Side-chain replacements in a nanobody designed against an Mnd1 HTH domain-containing protein

The surface covered by the binder is made of a loop running between two helices, neighbouring β-strands, and the short loop that follows them. It mixes aromatic and aliphatic side chains with charged ones. It belongs to an Mnd1 HTH domain-containing protein from Boreoeutheria, and the sequence used may be only part of the full protein. All structures and outcomes described here come from computation, and none has been measured in an experiment.

Target sequence: MSKKKGLSAEEKRTRMMEIFFETKDVFQLKDLEKIAPKEKGITSMSVKEVLQSLVDDGMVDCERIGTSNYYWAFPSKALHTRKRKLEALESQLSEGSQKHASLQKSIEKAKIGRCETAKQIK

The binder is a nanobody (VHH) of 124 residues, with the starting sequence: QVQLVESGGGLVQAGGSLKVSCAASGRTVSDYIMAWFRQAPGKEREFVSGIDRSGSTEYADSVKGRFTISRDNTKNTVSLQMDSLKPEDTAVYYCAASEFNIKRLFIMPLYQYWGQGTQVTVSS

Computed backbone of the complex, before any changes:
Amino acid sequence: MSKKKGLSAEEKRTRMMEIFFETKDVFQLKDLEKIAPKEKGITSMSVKEVLQSLVDDGMVDCERIGTSNYYWAFPSKALHTRKRKLEALESQLSEGSQKHASLQKSIEKAKIGRCETAKQIK
Amino acid sequence: QVQLVESGGGLVQAGGSLKVSCAASGRTVSDYIMAWFRQAPGKEREFVSGIDRSGSTEYADSVKGRFTISRDNTKNTVSLQMDSLKPEDTAVYYCAASEFNIKRLFIMPLYQYWGQGTQVTVSS
Repeated sequence: MSKKKGLSAEEKRTRMMEIFFETKDVFQLKDLEKIAPKEKGITSMSVKEVLQSLVDDGMVDCERIGTSNYYWAFPSKALHTRKRKLEALESQLSEGSQKHASLQKSIEKAKIGRCETAKQIK
Repeated sequence: QVQLVESGGGLVQAGGSLKVSCAASGRTVSDYIMAWFRQAPGKEREFVSGIDRSGSTEYADSVKGRFTISRDNTKNTVSLQMDSLKPEDTAVYYCAASEFNIKRLFIMPLYQYWGQGTQVTVSS
């Protein structure tokens, strides 16, 4: 037990993201369970939990290809997607008053959709 | 930001050959993994062939032995030589690029940059 001497949850997440950004590679969970302890000091027991939290927050993408799950991160993709969605809603709002209510509904639905996706079990 | 433009599509008889090319601008093709995907009417876009940064190539089973991907760093192009064409090869062919440095070139979500596509039609 090393709660006070171990990495914080926030530091583990930051170091996990470094693996993705530095390598620009695609990983399976078993790959990260070997790399993260060795390169970033994240205990192998923590890797699955940390990785899942990053997937839930949209910082890491996950897709099943064949029989295996693969993980990767586009540094600009997550930020870009949020920025483009906001710009599209802002453009619709500025284009007409009738779209005002529809944009508010779209914003609320987008928030609800993300929350439900984040709660969904793999 | 890299821009990709395909060329060389057209109409060809079954059994014939065609070469499509992808010209890159803004960035050097050797800094990317590059791939060709295709989409036939009513079907999902599918991997055809790719070339990684080291020059290693990968092919879909349906085109292996008939298609050859190549990269020309001096012309900043990637080309796909298509031989023994069949009607089922009819599709729009898309050039794609990714900054990822991976060996599994068929993983379509990793491709960040796409051309507009070039039509290849193979008549029977």

Residues are numbered sequentially along each chain, without an antibody numbering scheme. Every replacement lies in the binder's CDR3 loop. Each round is made from, and compared with, the best design so far, called the parent. The first parent is the starting design, which cannot be placed reliably on the target.

Round 1 combines F to W at position 100 with P to L at position 109, and the result is a poorer predicted binder. Both replacements add hydrophobic bulk. Neither parent nor variant has a trustworthy binding mode, so contacts cannot explain the difference or assign it to one position.

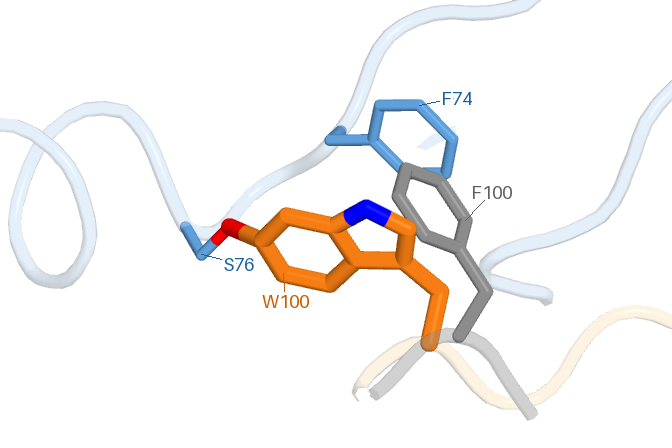
F to W at position 100 with target F74 and S76, the old binder laid onto the new pose; in all close-ups the old side chain is gray, the new one orange and target residues blue. In every panel, a dashed line is a polar contact in that particular model; only those that persist from model to model count as bonds in the text.

In round 2, N to F at position 101 is predicted to be harmless. A small polar amide gives way to an aromatic ring, but the binder's placement remains uncertain. With nothing gained, the parent keeps N101.

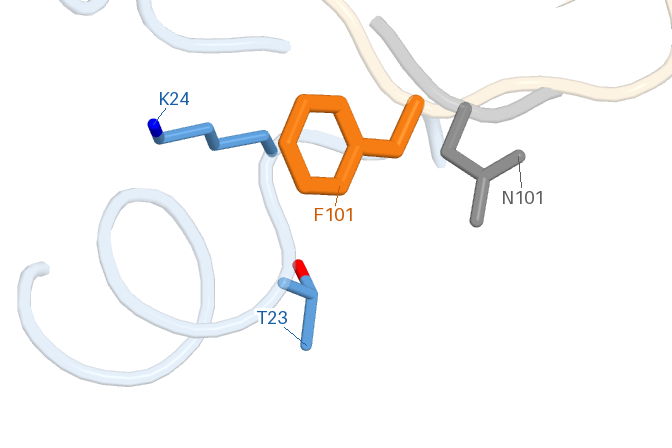
N to F at position 101, with target T23 and K24.

Round 3 tests P to V at position 109, and predicted affinity is essentially unchanged. Valine lifts proline's restriction on the backbone while remaining small and nonpolar. No dependable interface emerges, and the replacement is set aside.

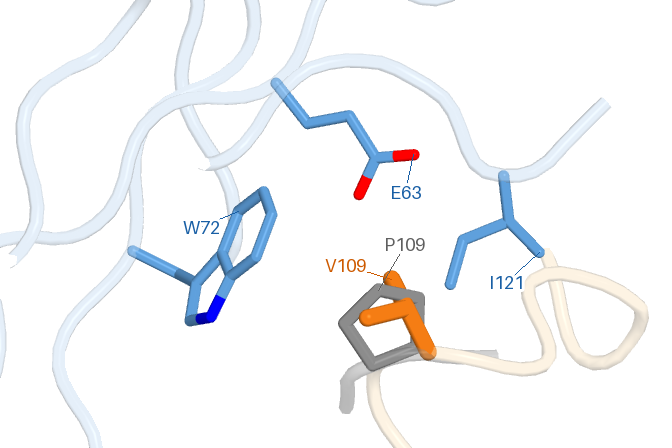
P to V at position 109, with target E63, W72 and I121.

Round 4 pairs F to W at position 100 with L to W at position 110, for a predicted loss. Two indole rings could be hard to accommodate in one loop, but there is no reliable model of the complex in which to check this.

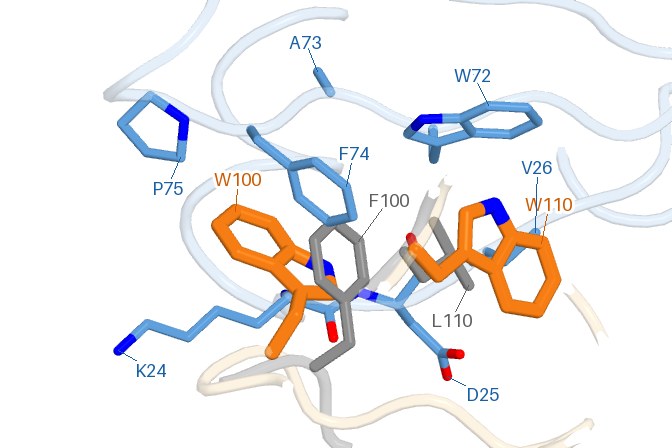
F to W at position 100 and L to W at position 110, with target K24 to V26 and W72 to P75.

In round 5, F to W at position 100 and R to K at position 104 are together predicted to be tolerated. The binder still has no well-defined position, and the parent is retained. Tryptophan at 100 therefore does not always bring a predicted loss. The partner replacements may matter in rounds 1 and 4, although W100 is never tested alone.

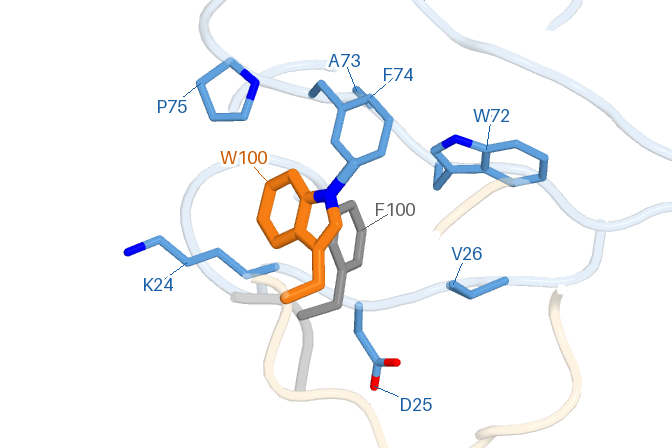
F to W at position 100, with target K24 to V26 and W72 to P75.

L to F at position 110, in round 6, is predicted to be harmful. Again there are no dependable contacts to interpret. Because this is a single replacement, it suggests, in keeping with round 4, that an aromatic ring suits this position less well than leucine.

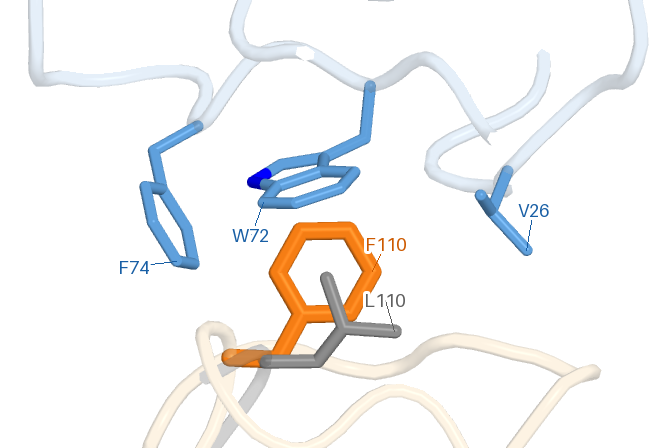
L to F at position 110, with target V26, W72 and F74.

Round 7 makes I to V at position 102, and predicted affinity increases. The binder now takes up a well-defined position, with V102 resting against target D25 and V26. Valine is isoleucine shortened by one carbon, so the smaller side chain may let CDR3 settle against this target loop. The variant becomes the parent.

In this complex, binder F100 lies among target K24, W72, A73 and F74. Binder I107 meets target V26, I65 and Y70, while P109 and L110 both lean on target W72. Binder R104 adds polar contacts to this largely hydrophobic group, forming a salt bridge with target D31 and a hydrogen bond to the backbone of V26, and it also lies against Y70.

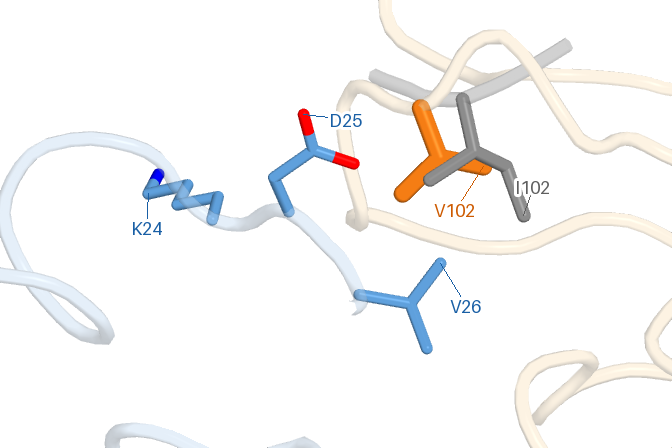
I to V at position 102, with target K24, D25 and V26.

Round 8 combines V to R at position 102 with I to V at position 107 and yields a poorer predicted binder. The well-defined placement disappears. Arginine might be expected to pair with target D25, but it is much longer than the valine it replaces and may not fit. Shortening I107 could also loosen its contact with target V26, I65 and Y70. The two effects cannot be separated, and neither replacement is kept.

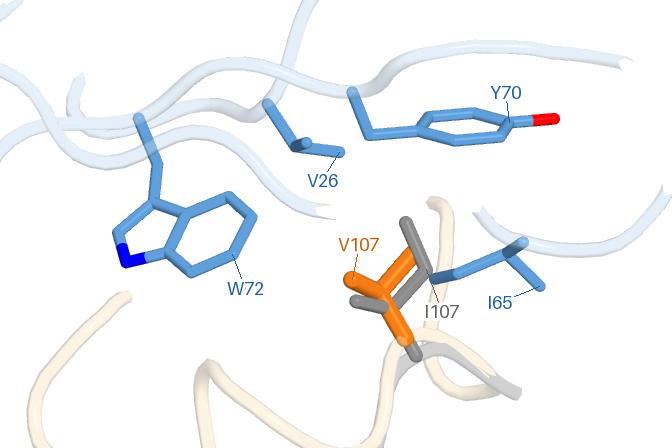
I to V at position 107, with target V26, I65, Y70 and W72.

In round 9, R to L at position 104 and I to F at position 107 leave predicted affinity about where it was. L104 gives up arginine's salt bridge and hydrogen bond, and instead makes nonpolar contact with target V26 and Y70. F107 stays on target I65 but trades V26 and Y70 for E63 and W72, and binder F100 picks up target D25. New packing may offset the lost polar contacts, or both replacements may simply matter little. The parent keeps R104 and I107.

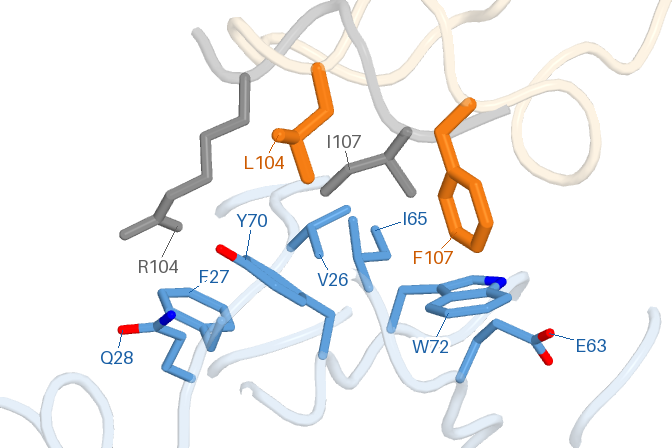
I to F at position 107 and R to L at position 104, with target V26, Q28, E63, I65, Y70 and W72.

Round 10 brings together F to I at position 100 and L to N at position 110, and predicted affinity decreases sharply. The variant can no longer be placed with confidence. Both original side chains touch target W72, and F100 also reaches K24, A73 and F74. Removing an aromatic ring while putting a polar amide beside W72 plausibly undermines this hydrophobic cluster, though the share of each replacement is unknown.

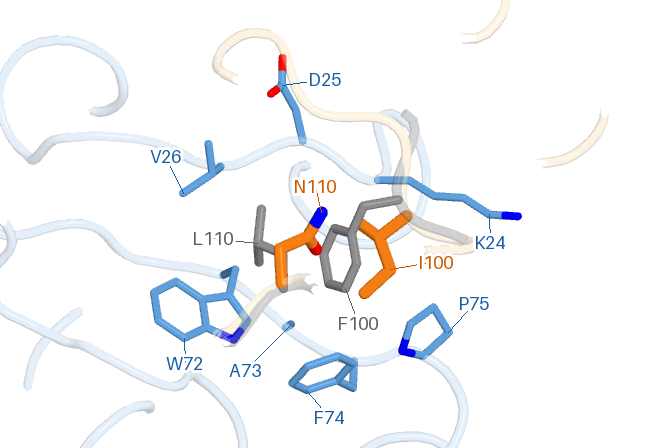
F to I at position 100 and L to N at position 110, with target K24 to V26 and W72 to P75, the variant laid onto the earlier design's pose.

L to I at position 110, in round 11, is predicted to be harmless. Isoleucine preserves leucine's contact with target W72 and adds one with V26, which binder F100 now touches as well. The two isomers share size and hydrophobicity, which probably explains the similar result. The added contacts bring no predicted gain, and the parent stays as it is.

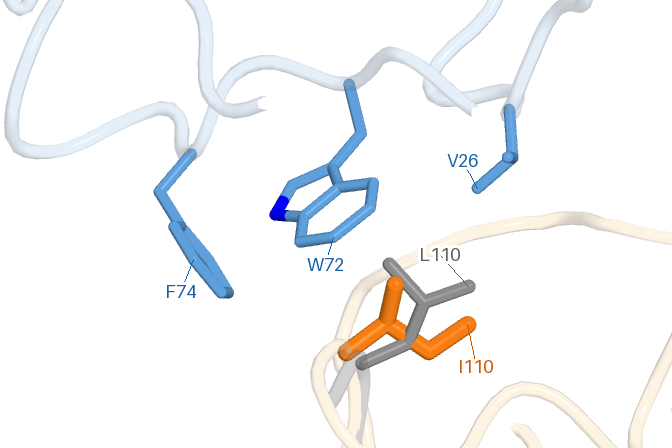
L to I at position 110, with target V26, W72 and F74.

Round 12 introduces P to R at position 109 and produces a better predicted binder. Proline touches only target W72. Arginine keeps that contact and extends to an acidic stretch of strand, lying along E63, forming salt bridges with D61 and E63, and donating a hydrogen bond to the backbone of C62. Elsewhere, binder I107 gains target W72 and binder F100 gains target P75.

The likely advantage is a side chain that offers polar partners to the acidic strand while still covering W72. The valine of round 3 could not offer these, although it was tested in a binder of uncertain placement. R109 is carried forward in the new parent.

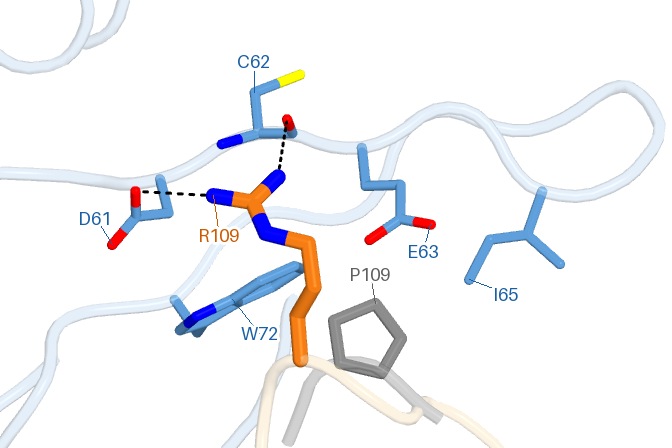
P to R at position 109, with target D61, C62, E63, I65 and W72.

In round 13, L to D at position 110 is predicted to be severely damaging. The parent's leucine sits against target V26 and W72, whereas the variant has no reliable binding mode. A carboxylate in that spot would have to shed water with no compensating partner on those nonpolar side chains. This also makes the asparagine of round 10 a plausible contributor to that predicted loss.

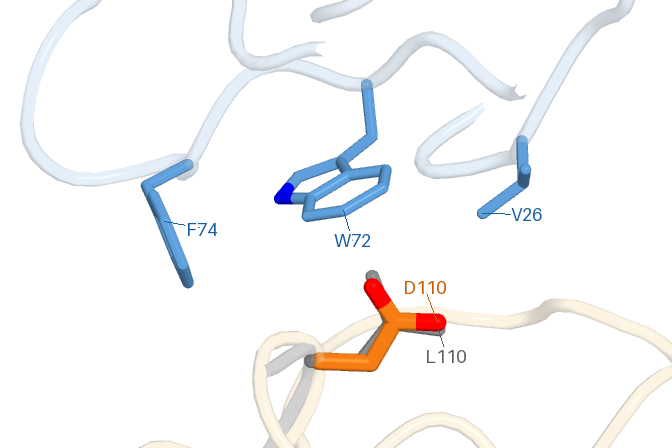
L to D at position 110, with target V26, W72 and F74, the variant laid onto the earlier design's pose.

F to S at position 100, in round 14, causes a large predicted loss. In the parent, the phenyl ring spans target K24 and the run from W72 to P75, linking two separate stretches of the target chain. Serine is too small and polar to fill that space, and the binder's placement becomes uncertain. The result points to F100 as an anchor of the interface.

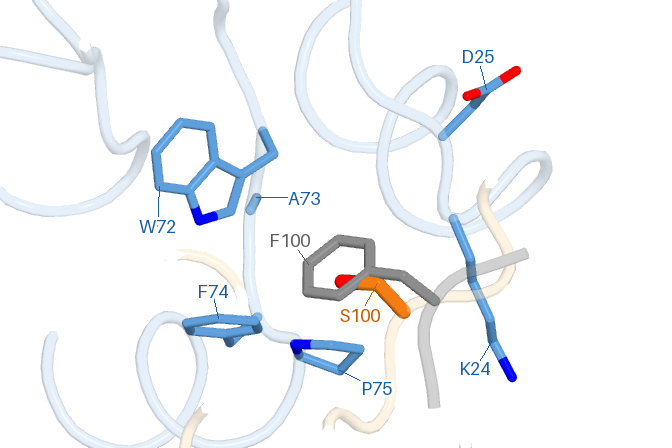
F to S at position 100, with target K24, D25 and W72 to P75.

Round 15 combines V to S at position 102 with L to I at position 110, and the variant is a far better predicted binder. S102 gives up valine's contact with target V26 but stays against D25 and now forms a hydrogen bond to it. I110 touches target V26 and W72, as leucine did. Binder R104 gains a hydrogen bond to target Q28 and packing against V26, while binder F100 exchanges target P75 for V26.

Isoleucine at 110 made little difference alone in round 11, so serine is the likelier source of the predicted gain. A small hydroxyl-bearing side chain is a natural neighbour for an aspartate. However, serine is never tested alone and the parent has since acquired R109, so the two replacements may act together. Both pass into the new parent.

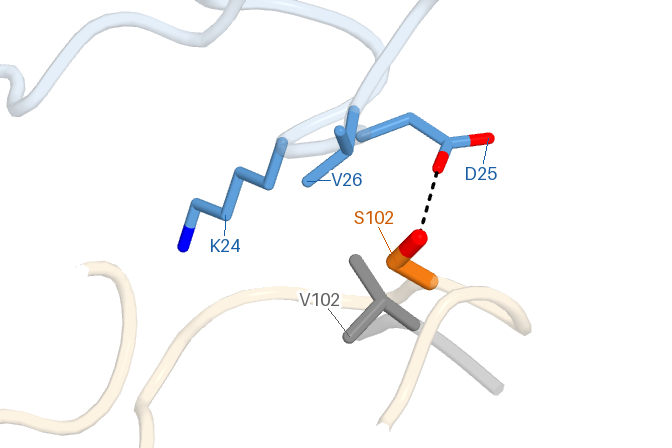
V to S at position 102, with target K24, D25 and V26.

In round 16, R to S at position 109 is predicted to be tolerated. The salt bridges to target D61 and E63 vanish, but serine forms a hydrogen bond to E63 and still touches W72. A positive charge thus appears dispensable in this parent. Polar contact with E63 may be enough, or the improvements of round 15 may reduce the reliance on this position. The parent keeps R109.

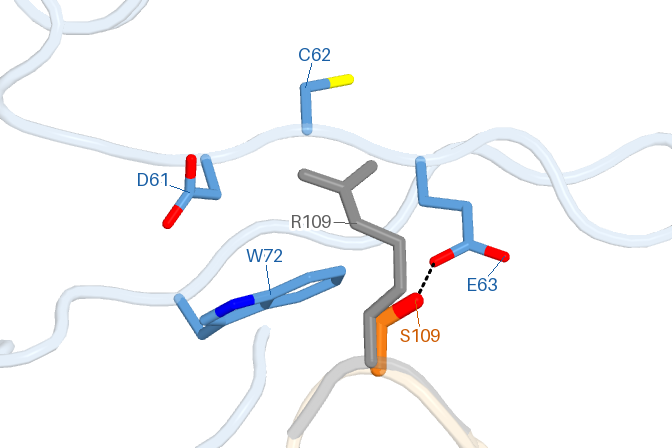
R to S at position 109, with target D61, C62, E63 and W72.

The best design overall is the one from round 15, a far better predicted binder than the start, with a confidently modelled interface. It differs from the start by I to S at position 102, P to R at position 109 and L to I at position 110.

Final sequence: QVQLVESGGGLVQAGGSLKVSCAASGRTVSDYIMAWFRQAPGKEREFVSGIDRSGSTEYADSVKGRFTISRDNTKNTVSLQMDSLKPEDTAVYYCAASEFNSKRLFIMRIYQYWGQGTQVTVSS

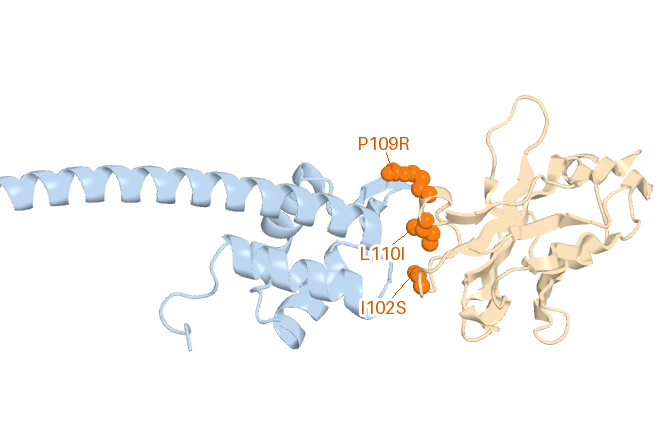
The whole final complex, with the target in pale blue, the binder in pale orange and the side chains that differ from the start as orange spheres.

The predictions favor a CDR3 that covers the hydrophobic surface around target V26, I65, Y70, W72 and F74. They support phenylalanine at binder position 100 and a medium-sized aliphatic residue, leucine or isoleucine, at 110. Binder F106 and I107 extend this cover over target I65 and Y70, and Q112 touches target F74, although positions 106 and 112 are never varied.

Around that core, the predictions favor a small residue at binder position 102, with serine hydrogen bonding to target D25 in the best design. At 109 they favor a side chain that can make polar contact with target E63 while touching W72, either arginine or serine. The backbone of binder N101 pairs with that of target K24. Binder R104 engages target V26, Q28 and D31, though a variant with leucine there and phenylalanine at 107 fares about as well as its parent.

The clearest things to avoid, according to the predictions, are a small polar residue at binder position 100 and an acidic one at 110. Aromatic residues at 110 and bulkier ones at 102 also look unfavorable, on weaker evidence from uncertain placements and paired replacements.